# Nanobody mutations against a Mycoplasmopsis acyl carrier protein

The target is an acyl carrier protein from Mycoplasmopsis.

Target sequence: MDRNKIKDIVVARLEKISKKKITPESSLEELKIDSLSLAELIYETELEFKIRIEDEALLKIKTVNNVIDTILNAKKN

Starting nanobody, numbered sequentially along the chain: EVQLVESGGGLVQPGGSLRLSCAASGFFFLAYSFAWFRQAPGKEREGVSGINGLDGTTYYADSVKGRFTISSDNAKNTVYLQMNSLRPEDTAVYYCARTKEKFTISLEPENMEYWGKGTLVTVSS

Structure prediction before any mutation:
């Protein structure tokens, strides 16, 4: 999967949730993305990209770039 | 490191109540489902109640419906089991468990990946 395509999808989803313009450097905390919204994002992401994100990676997510890189590096289903 | 730590067990008279807690750490709490299991001496471990972390959907074994309530506090990463109208047959070691798979729910032990050490509940006069 191309990183730029992943970025575009992730940014669009997070903009819908937060109702703010987002860059890859944006912090999820500063965007006020709560744990429930993050869980829903992860659920939808695993389904769409057919991936399995490990716990260690999930705990390290703080920025939009972290989400993008997590998807890029995740194991395929 | 994934940890599940149960507490709240003890001795209680028939008809009494206890509240069990399961403190979870080391993983994204809302992505997983949890279940309480119990094992009485000489019996197989059996599912008691489960809760889906994402949507809060709950499930109960028939033997505890109406008496036990599972809940969670996402801010505290904690799952609870409120046990009311306790009977001697509820005597068991109670275990908290987390599912292997994200975003699913089960009362089957083979679908659990992590287990607490258990907390003893004794219901006796």
């Amino acid at each position: 999967m191309d990183r730029n395509k992943i970025k575009d999808i992730v940014v669009a989803r997070l903009e819908k949730i937060s109702k703010k313009k987002i860059t890859p450097e944006s912090s999820l905390e500063e965007l006020k993305i709560d744990s429930l919204s993050l869980a829903e994002l992860i659920y939808e992401t695993e389904l769409e990209f057919k991936i399995r994100i490990e716990d260690e990676a999930l705990l390290k997510i703080k920025t939009v770039n972290n989400v993008i890189d997590t998807i890029l590096n995740a194991k395929k289903n | 490191e994934v940890q599940l730590v149960e507490s709240g067990g003890g001795l209680v008279q028939p008809g009494g109540s206890l509240r069990l807690s399961c403190a979870a750490s080391g993983f994204f709490f809302l992505a997983y489902s949890f279940a309480w299991f119990r094992q009485a001496p000489g019996k197989e471990r059996e599912g008691v109640s489960g809760i889906n972390g994402l949507d809060g959907t709950t499930y109960y074994a028939d033997s505890v419906k109406g008496r036990f309530t599972i809940s969670s506090d996402n801010a505290k990463n904690t799952v609870y089991l409120q046990m009311n109208s306790l009977r001697p047959e509820d005597t068991a070691v109670y275990y908290c468990a987390r599912t292997k798979e994200k975003f699913t729910i089960s009362l089957e032990p083979e679908n659990m990946e992590y287990w607490g050490k258990g907390t003893l509940v004794t219901v006796s006069s």

Every structure and binding effect described here is a computational prediction rather than a measurement.

## The charged part of CDR3

The first design carries K102G, and predicted binding is much weaker. In the parent, the binder's Lys102 forms a salt bridge with target Glu46, hydrogen-bonds to the backbone of target Ile53 and rests against target Leu58. Glycine has no side chain to do this work. The mutant has no reliably modelled pose, so the loss of these contacts is only a likely explanation.

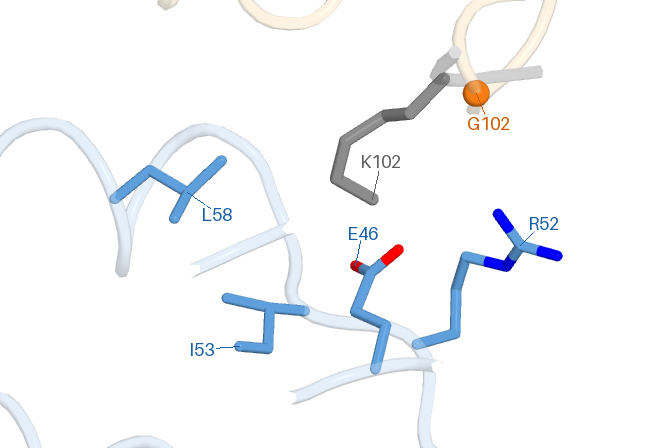
K102G, overlaid on the parent's pose near target Glu46, Arg52, Ile53 and Leu58, with the old side chain gray, the new one orange and target residues blue. Throughout, dashed lines are the polar contacts of just the one model drawn; the text counts only contacts that most of the models share.

## CDR1 and its neighbors

Combining G26K, L30F, Y32S and L54M makes predicted binding far weaker. Lys26, like the glycine before it, only grazes the target. Phe30 keeps target Ser35 and Leu36 but loses Ala39, and the short Ser32 gives up tyrosine's hydrogen bond to target Asp55. Met54 leaves target Ala39 and Tyr43 to lie against Leu36 and Glu40. No single mutation can be blamed.

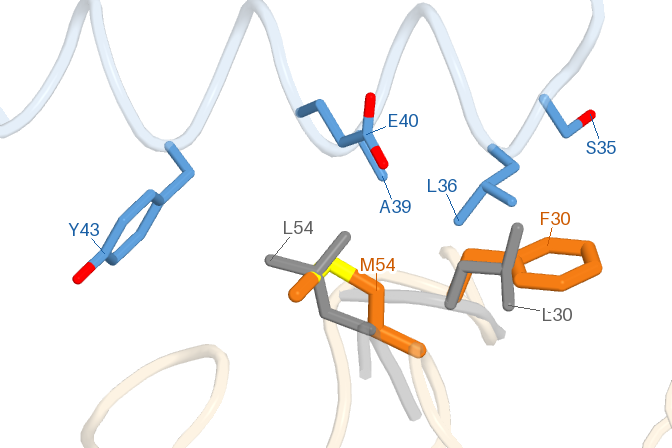
L54M and L30F beside target Ser35, Leu36, Ala39, Glu40 and Tyr43.

With F27L, F28S, L30V and Y32L together, predicted binding is again much weaker. The parent's Phe28 covers a largely nonpolar patch of target Ser35, Leu38, Ala39 and Leu58, which the small, polar Ser28 hardly reaches. Leu27 and Leu32 lose the contacts their aromatic predecessors made with target Asp55, and Val30 keeps only target Ala39. The pose shifts, plausibly because CDR1 sheds so much packing surface at once.

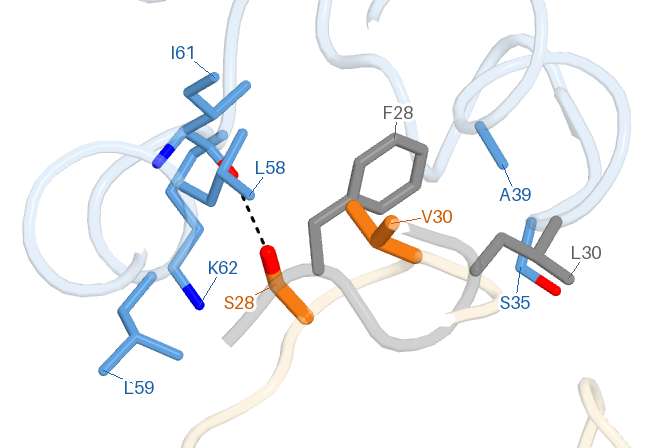
F28S and L30V, with the parent overlaid on the new pose, near target Ser35, Ala39, Leu58 and Leu59.

## Positions in CDR3 and CDR2

T99I, in CDR3, gives stronger predicted binding, and this design becomes the parent. Neither threonine nor isoleucine makes steady contact with the target, and the binder's Lys102 even stops packing on target Leu58. The contacts do not explain the gain, though a larger nonpolar side chain might support the loop from within.

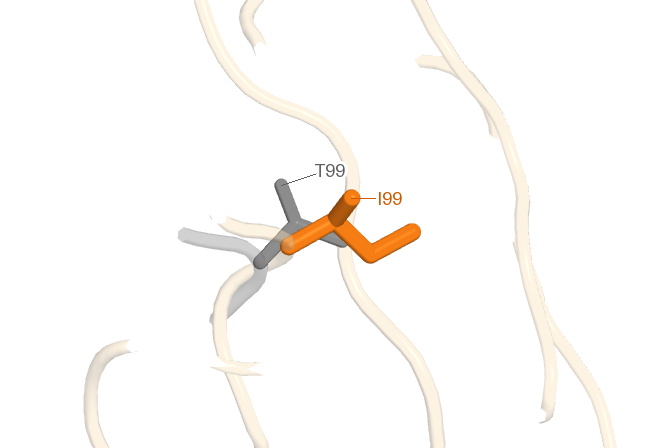
T99I, with no target residue close enough to be drawn.

Predicted binding is essentially unchanged by D55S in the binder's CDR2. Neither side chain holds a contact with the target, so the charge here seems to matter little. The parent keeps its aspartate.

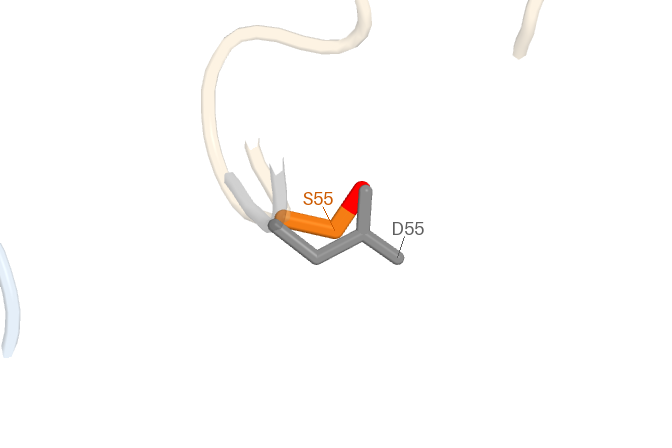
The binder mutation D55S, with no target residue near enough to show.

A design with L30D, G53L, T57S and E101T has far weaker predicted binding. Asp30 adds a hydrogen bond to target Ser35, but puts a charge beside nonpolar Leu36. Leu53 only brushes that leucine, while positions 57 and 101 have no steady contact before or after. Elsewhere, the binder's Lys102 loses its backbone hydrogen bond and Phe103 leaves target Ile42. A new hydrogen bond evidently does not guarantee a better interface.

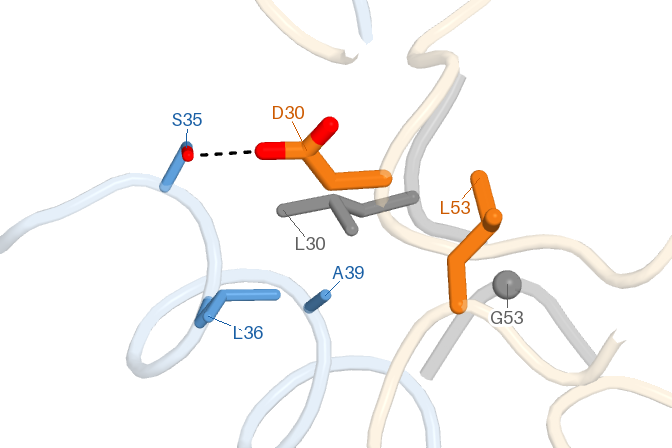
L30D and G53L near target Ser35, Leu36 and Ala39.

G53I on its own makes predicted binding stronger and is carried forward. The binder's residue 53 has no steady target contact in either form, and Tyr32 loses its packing on target Asp55, so the contacts offer no explanation. Replacing flexible glycine with a branched residue may restrict CDR2 to a useful shape.

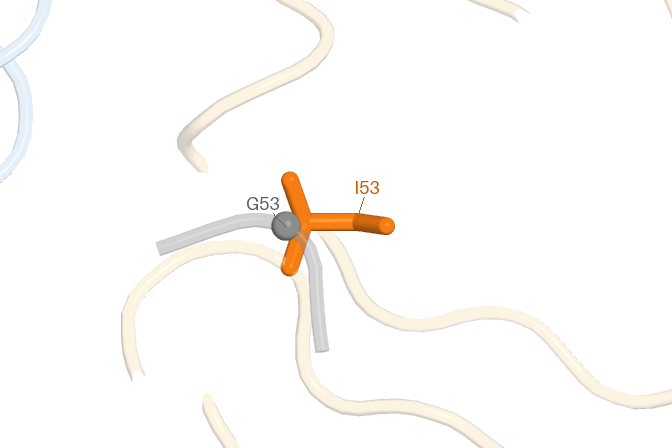
G53I, with no target residue within drawing range.

## Around the target's Ser35 to Tyr43 helix

The next design combines L30A, A31V, N52P and E108L; predicted binding is stronger, making it the new parent. Ala30 retains leucine's contact with target Ser35. Where Ala31 only grazed target Leu58, the larger Val31 packs on target Ala39. Pro52 and Leu108, like the residues they replace, make no steady contact.

Elsewhere, the binder's Tyr32 takes over from Phe27 in packing on target Asp55. Glu101 regains a salt bridge with target Arg52, and Arg98 no longer sits near that like charge. Better packing and charge pairing may both help, but the credit belongs to the four mutations as a group.

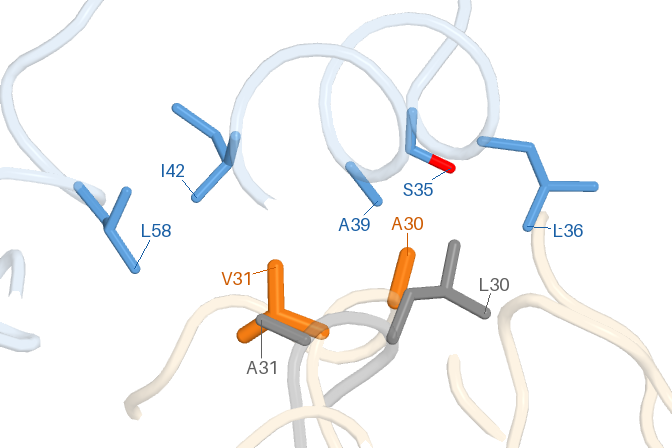
L30A and A31V with target Ser35, Leu36, Ala39, Ile42 and Leu58.

Predicted binding becomes weaker with F28W in CDR1. Tryptophan keeps target Leu38 and Leu58, reaches Ile42 and Ile61, and hydrogen-bonds to the backbone of Leu58. However, it gives up phenylalanine's contacts with target Ser35 and Ala39. The larger ring appears to sit differently, fitting the patch less well despite its new partners.

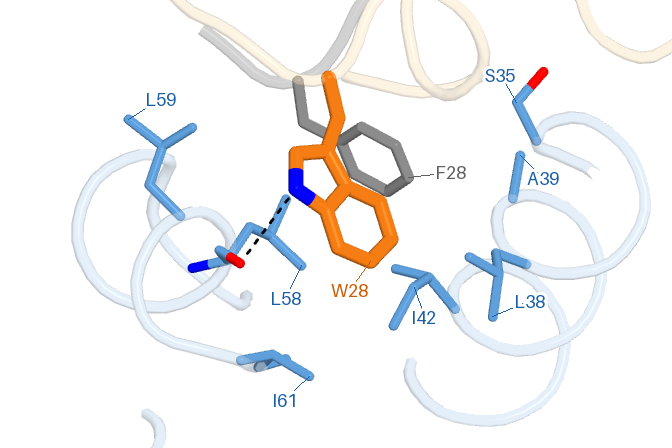
F28W among target Ser35, Leu38, Ala39, Ile42, Leu58 and Ile61.

Together, F28L, A30R, L54Y and F103M leave predicted binding much weaker. Leu28 retreats to target Leu58 and Leu59. Tyr54 only skims target Leu36, whereas leucine lay across Ala39, Glu40 and Tyr43. In CDR3, Met103 keeps target Tyr43 but trades Ile42 for Glu40. Arg30 adds packing and a hydrogen bond to target Ser35, which apparently cannot offset the disruption of three hydrophobic contact sites.

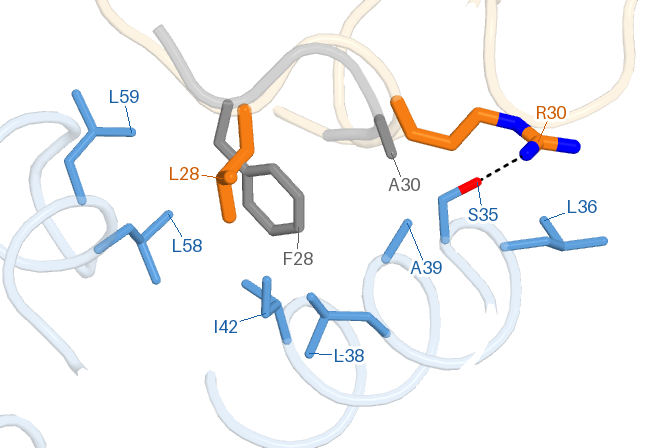
F28L and A30R beside target Ser35, Leu36, Leu38, Ala39, Leu58 and Leu59.

L54F alone, in CDR2, results in weaker predicted binding. Like tyrosine, phenylalanine abandons target Ala39, Glu40 and Tyr43 and just grazes Leu36. The ring is hydrophobic too, so shape is the likely problem: branched leucine seems to fit this helix surface better.

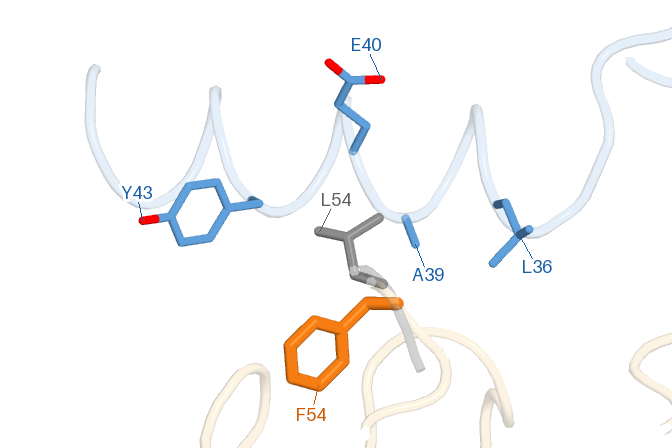
L54F near target Leu36, Ala39, Glu40 and Tyr43.

## CDR1 and CDR3 side chains around the site

Under F27L, predicted binding is weaker. The parent's Phe27 makes only glancing contact with target Leu59, while leucine packs on target Glu29. The neighboring Phe28 loses target Ser35 and picks up Ile42 and Ile61. Phe27 may therefore matter mainly by positioning CDR1.

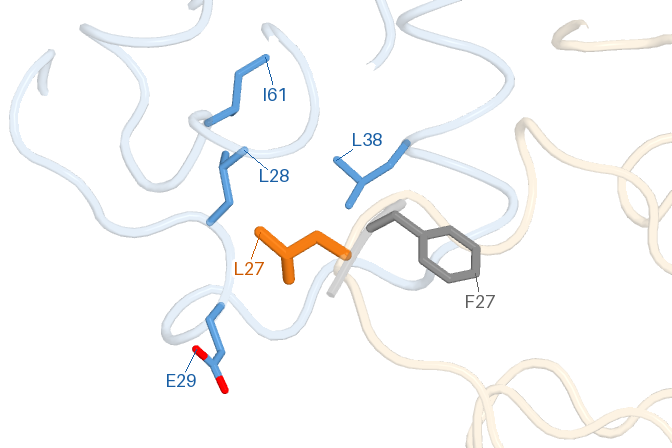
F27L, with the parent overlaid on the new pose, near target Leu28, Glu29, Leu38 and Ile61.

R98L makes predicted binding far weaker. Arg98, at the base of CDR3, forms a salt bridge with target Asp55, whereas the shorter, uncharged leucine has no steady contact. The binder's Phe103 also loses target Ile42, suggesting that the arginine helps seat the loop as well as pairing a charge.

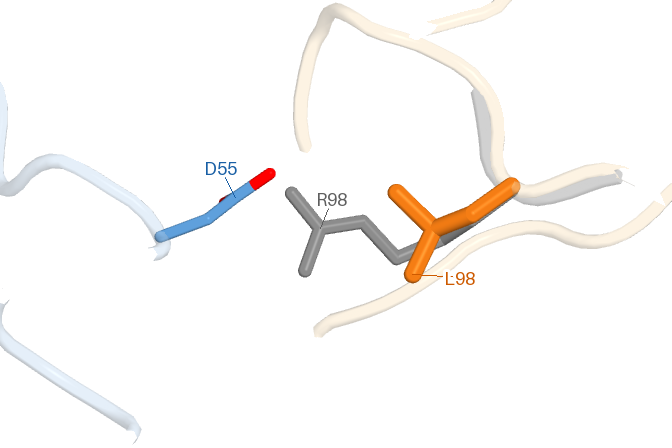
R98L beside target Asp55, with the parent overlaid on the new pose.

Reversing a charge with K102D also gives much weaker predicted binding. The parent's lysine bridges to target Glu46 while tolerating the positive Arg52 nearby. Aspartate instead bridges to target Arg52, sits close to the negative Glu46 and loses the hydrogen bond to the backbone of target Ile53. The two salt bridges do not appear interchangeable.

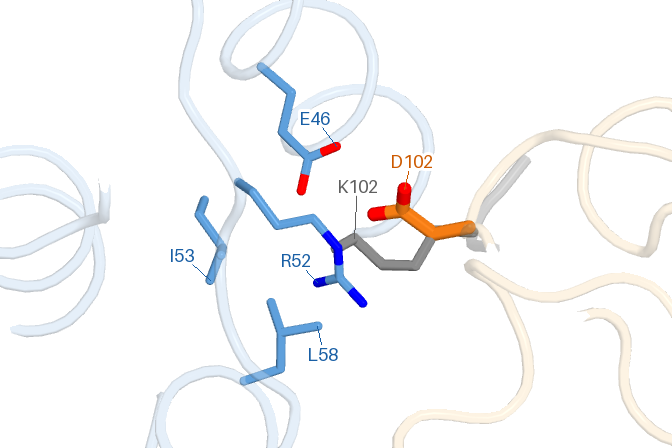
K102D with target Glu46, Arg52, Ile53 and Leu58.

A30Y leaves predicted binding about the same, and the parent keeps alanine. Tyrosine retains target Ser35 and adds packing on Leu36. This CDR1 position seems to have room for a ring but little to gain from one.

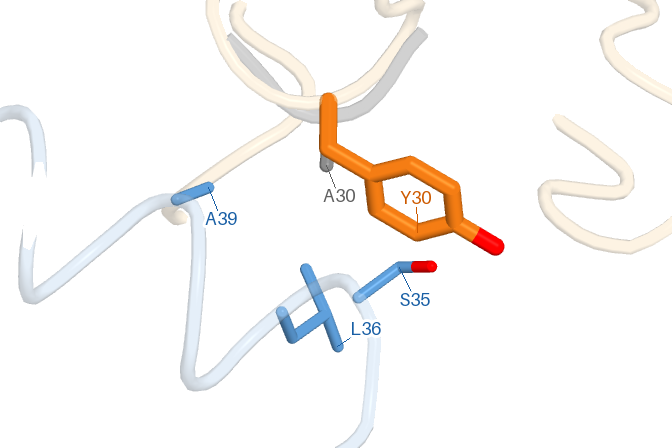
A30Y beside target Ser35, Leu36 and Ala39.

For F27W, predicted binding is far weaker. In place of phenylalanine's light touch on target Leu59, tryptophan packs on target Leu28 and Glu29, and its backbone hydrogen-bonds to Ser35. The binder's Phe28 shifts much as it did with F27L, and Leu54 loses target Ala39. Both replacements at position 27 seem to gain outlying contacts at the expense of central ones.

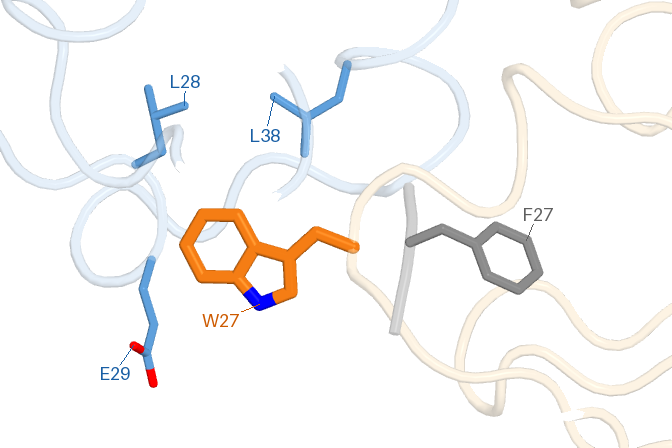
F27W, with the parent overlaid on the new pose, near target Leu28, Glu29 and Leu38.

The design with K102Y shows weaker predicted binding. Tyrosine packs on target Glu46, Arg52 and Leu58 and hydrogen-bonds to the backbones of target Ile53 and Asp55. It cannot reproduce lysine's salt bridge, and the binder's Arg98 loses its own. Its reach and hydrogen bonds may explain why it costs less than glycine or aspartate.

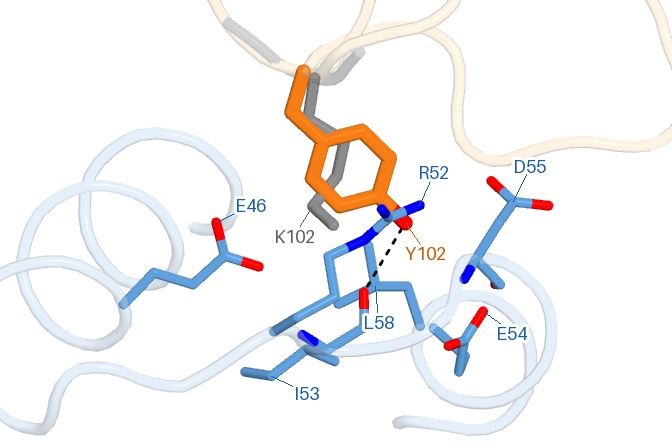
K102Y among target Glu46, Arg52, Ile53, Glu54, Asp55 and Leu58.

With K102S, predicted binding is much weaker. Serine scarcely reaches target Glu46 and Arg52, losing both lysine's salt bridge and its backbone hydrogen bond. The binder's Glu101 also parts from target Arg52. Polarity alone seems insufficient without length and positive charge.

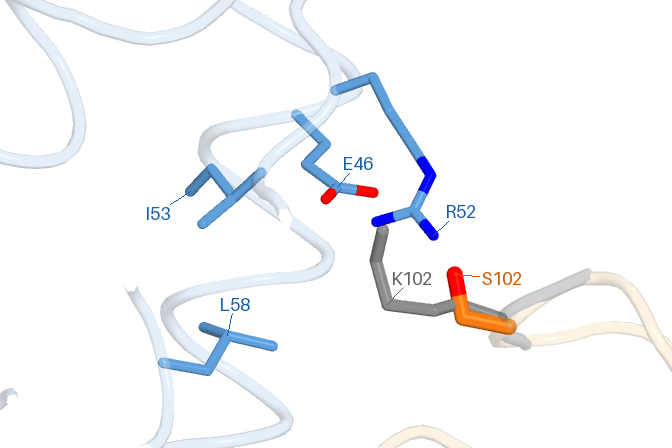
K102S near target Glu46, Arg52, Ile53 and Leu58.

## The whole interface

The best design carries L30A, A31V, N52P, G53I, T99I and E108L. Its predicted binding is far stronger than that of the starting nanobody, and its interface is modelled with confidence.

Final sequence: EVQLVESGGGLVQPGGSLRLSCAASGFFFAVYSFAWFRQAPGKEREGVSGIPILDGTTYYADSVKGRFTISSDNAKNTVYLQMNSLRPEDTAVYYCARIKEKFTISLLPENMEYWGKGTLVTVSS

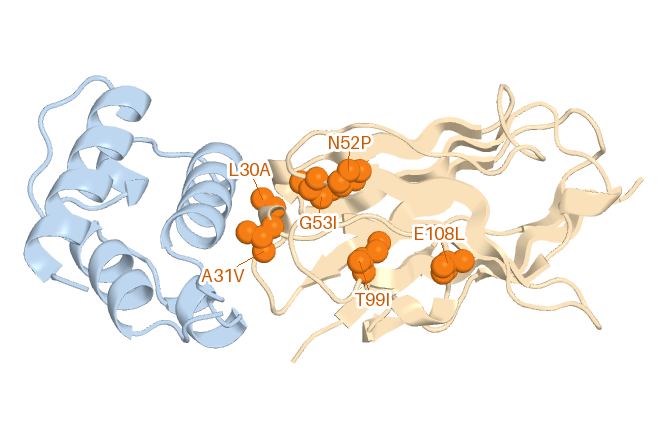
The final complex, with the target pale blue, the binder pale orange and the side chains that differ from the start as orange spheres.

The predictions favor well-fitted hydrophobic side chains along the target helix. The binder's Phe28 covers target Ser35, Leu38, Ala39 and Leu58, Leu54 lies across Ala39, Glu40 and Tyr43, and Phe103 meets Ile42 and Tyr43. Val31 adds packing on target Ala39, although neither it nor Phe103 is tested alone.

Beside this patch, they favor long, positive side chains: Lys102 for target Glu46 and the Ile53 backbone, and Arg98 for target Asp55. The binder's Tyr32 also hydrogen-bonds to that aspartate, and Glu101 pairs with target Arg52. Isoleucine is favored at binder positions 53 and 99 despite making no steady contact, while position 30 accepts either alanine or tyrosine.

The predictions argue against removing the charges at binder positions 98 and 102, enlarging Phe28, placing a ring at 54 or exchanging Phe27 for leucine or tryptophan. Extra contacts offer little when they displace those already carrying the interface.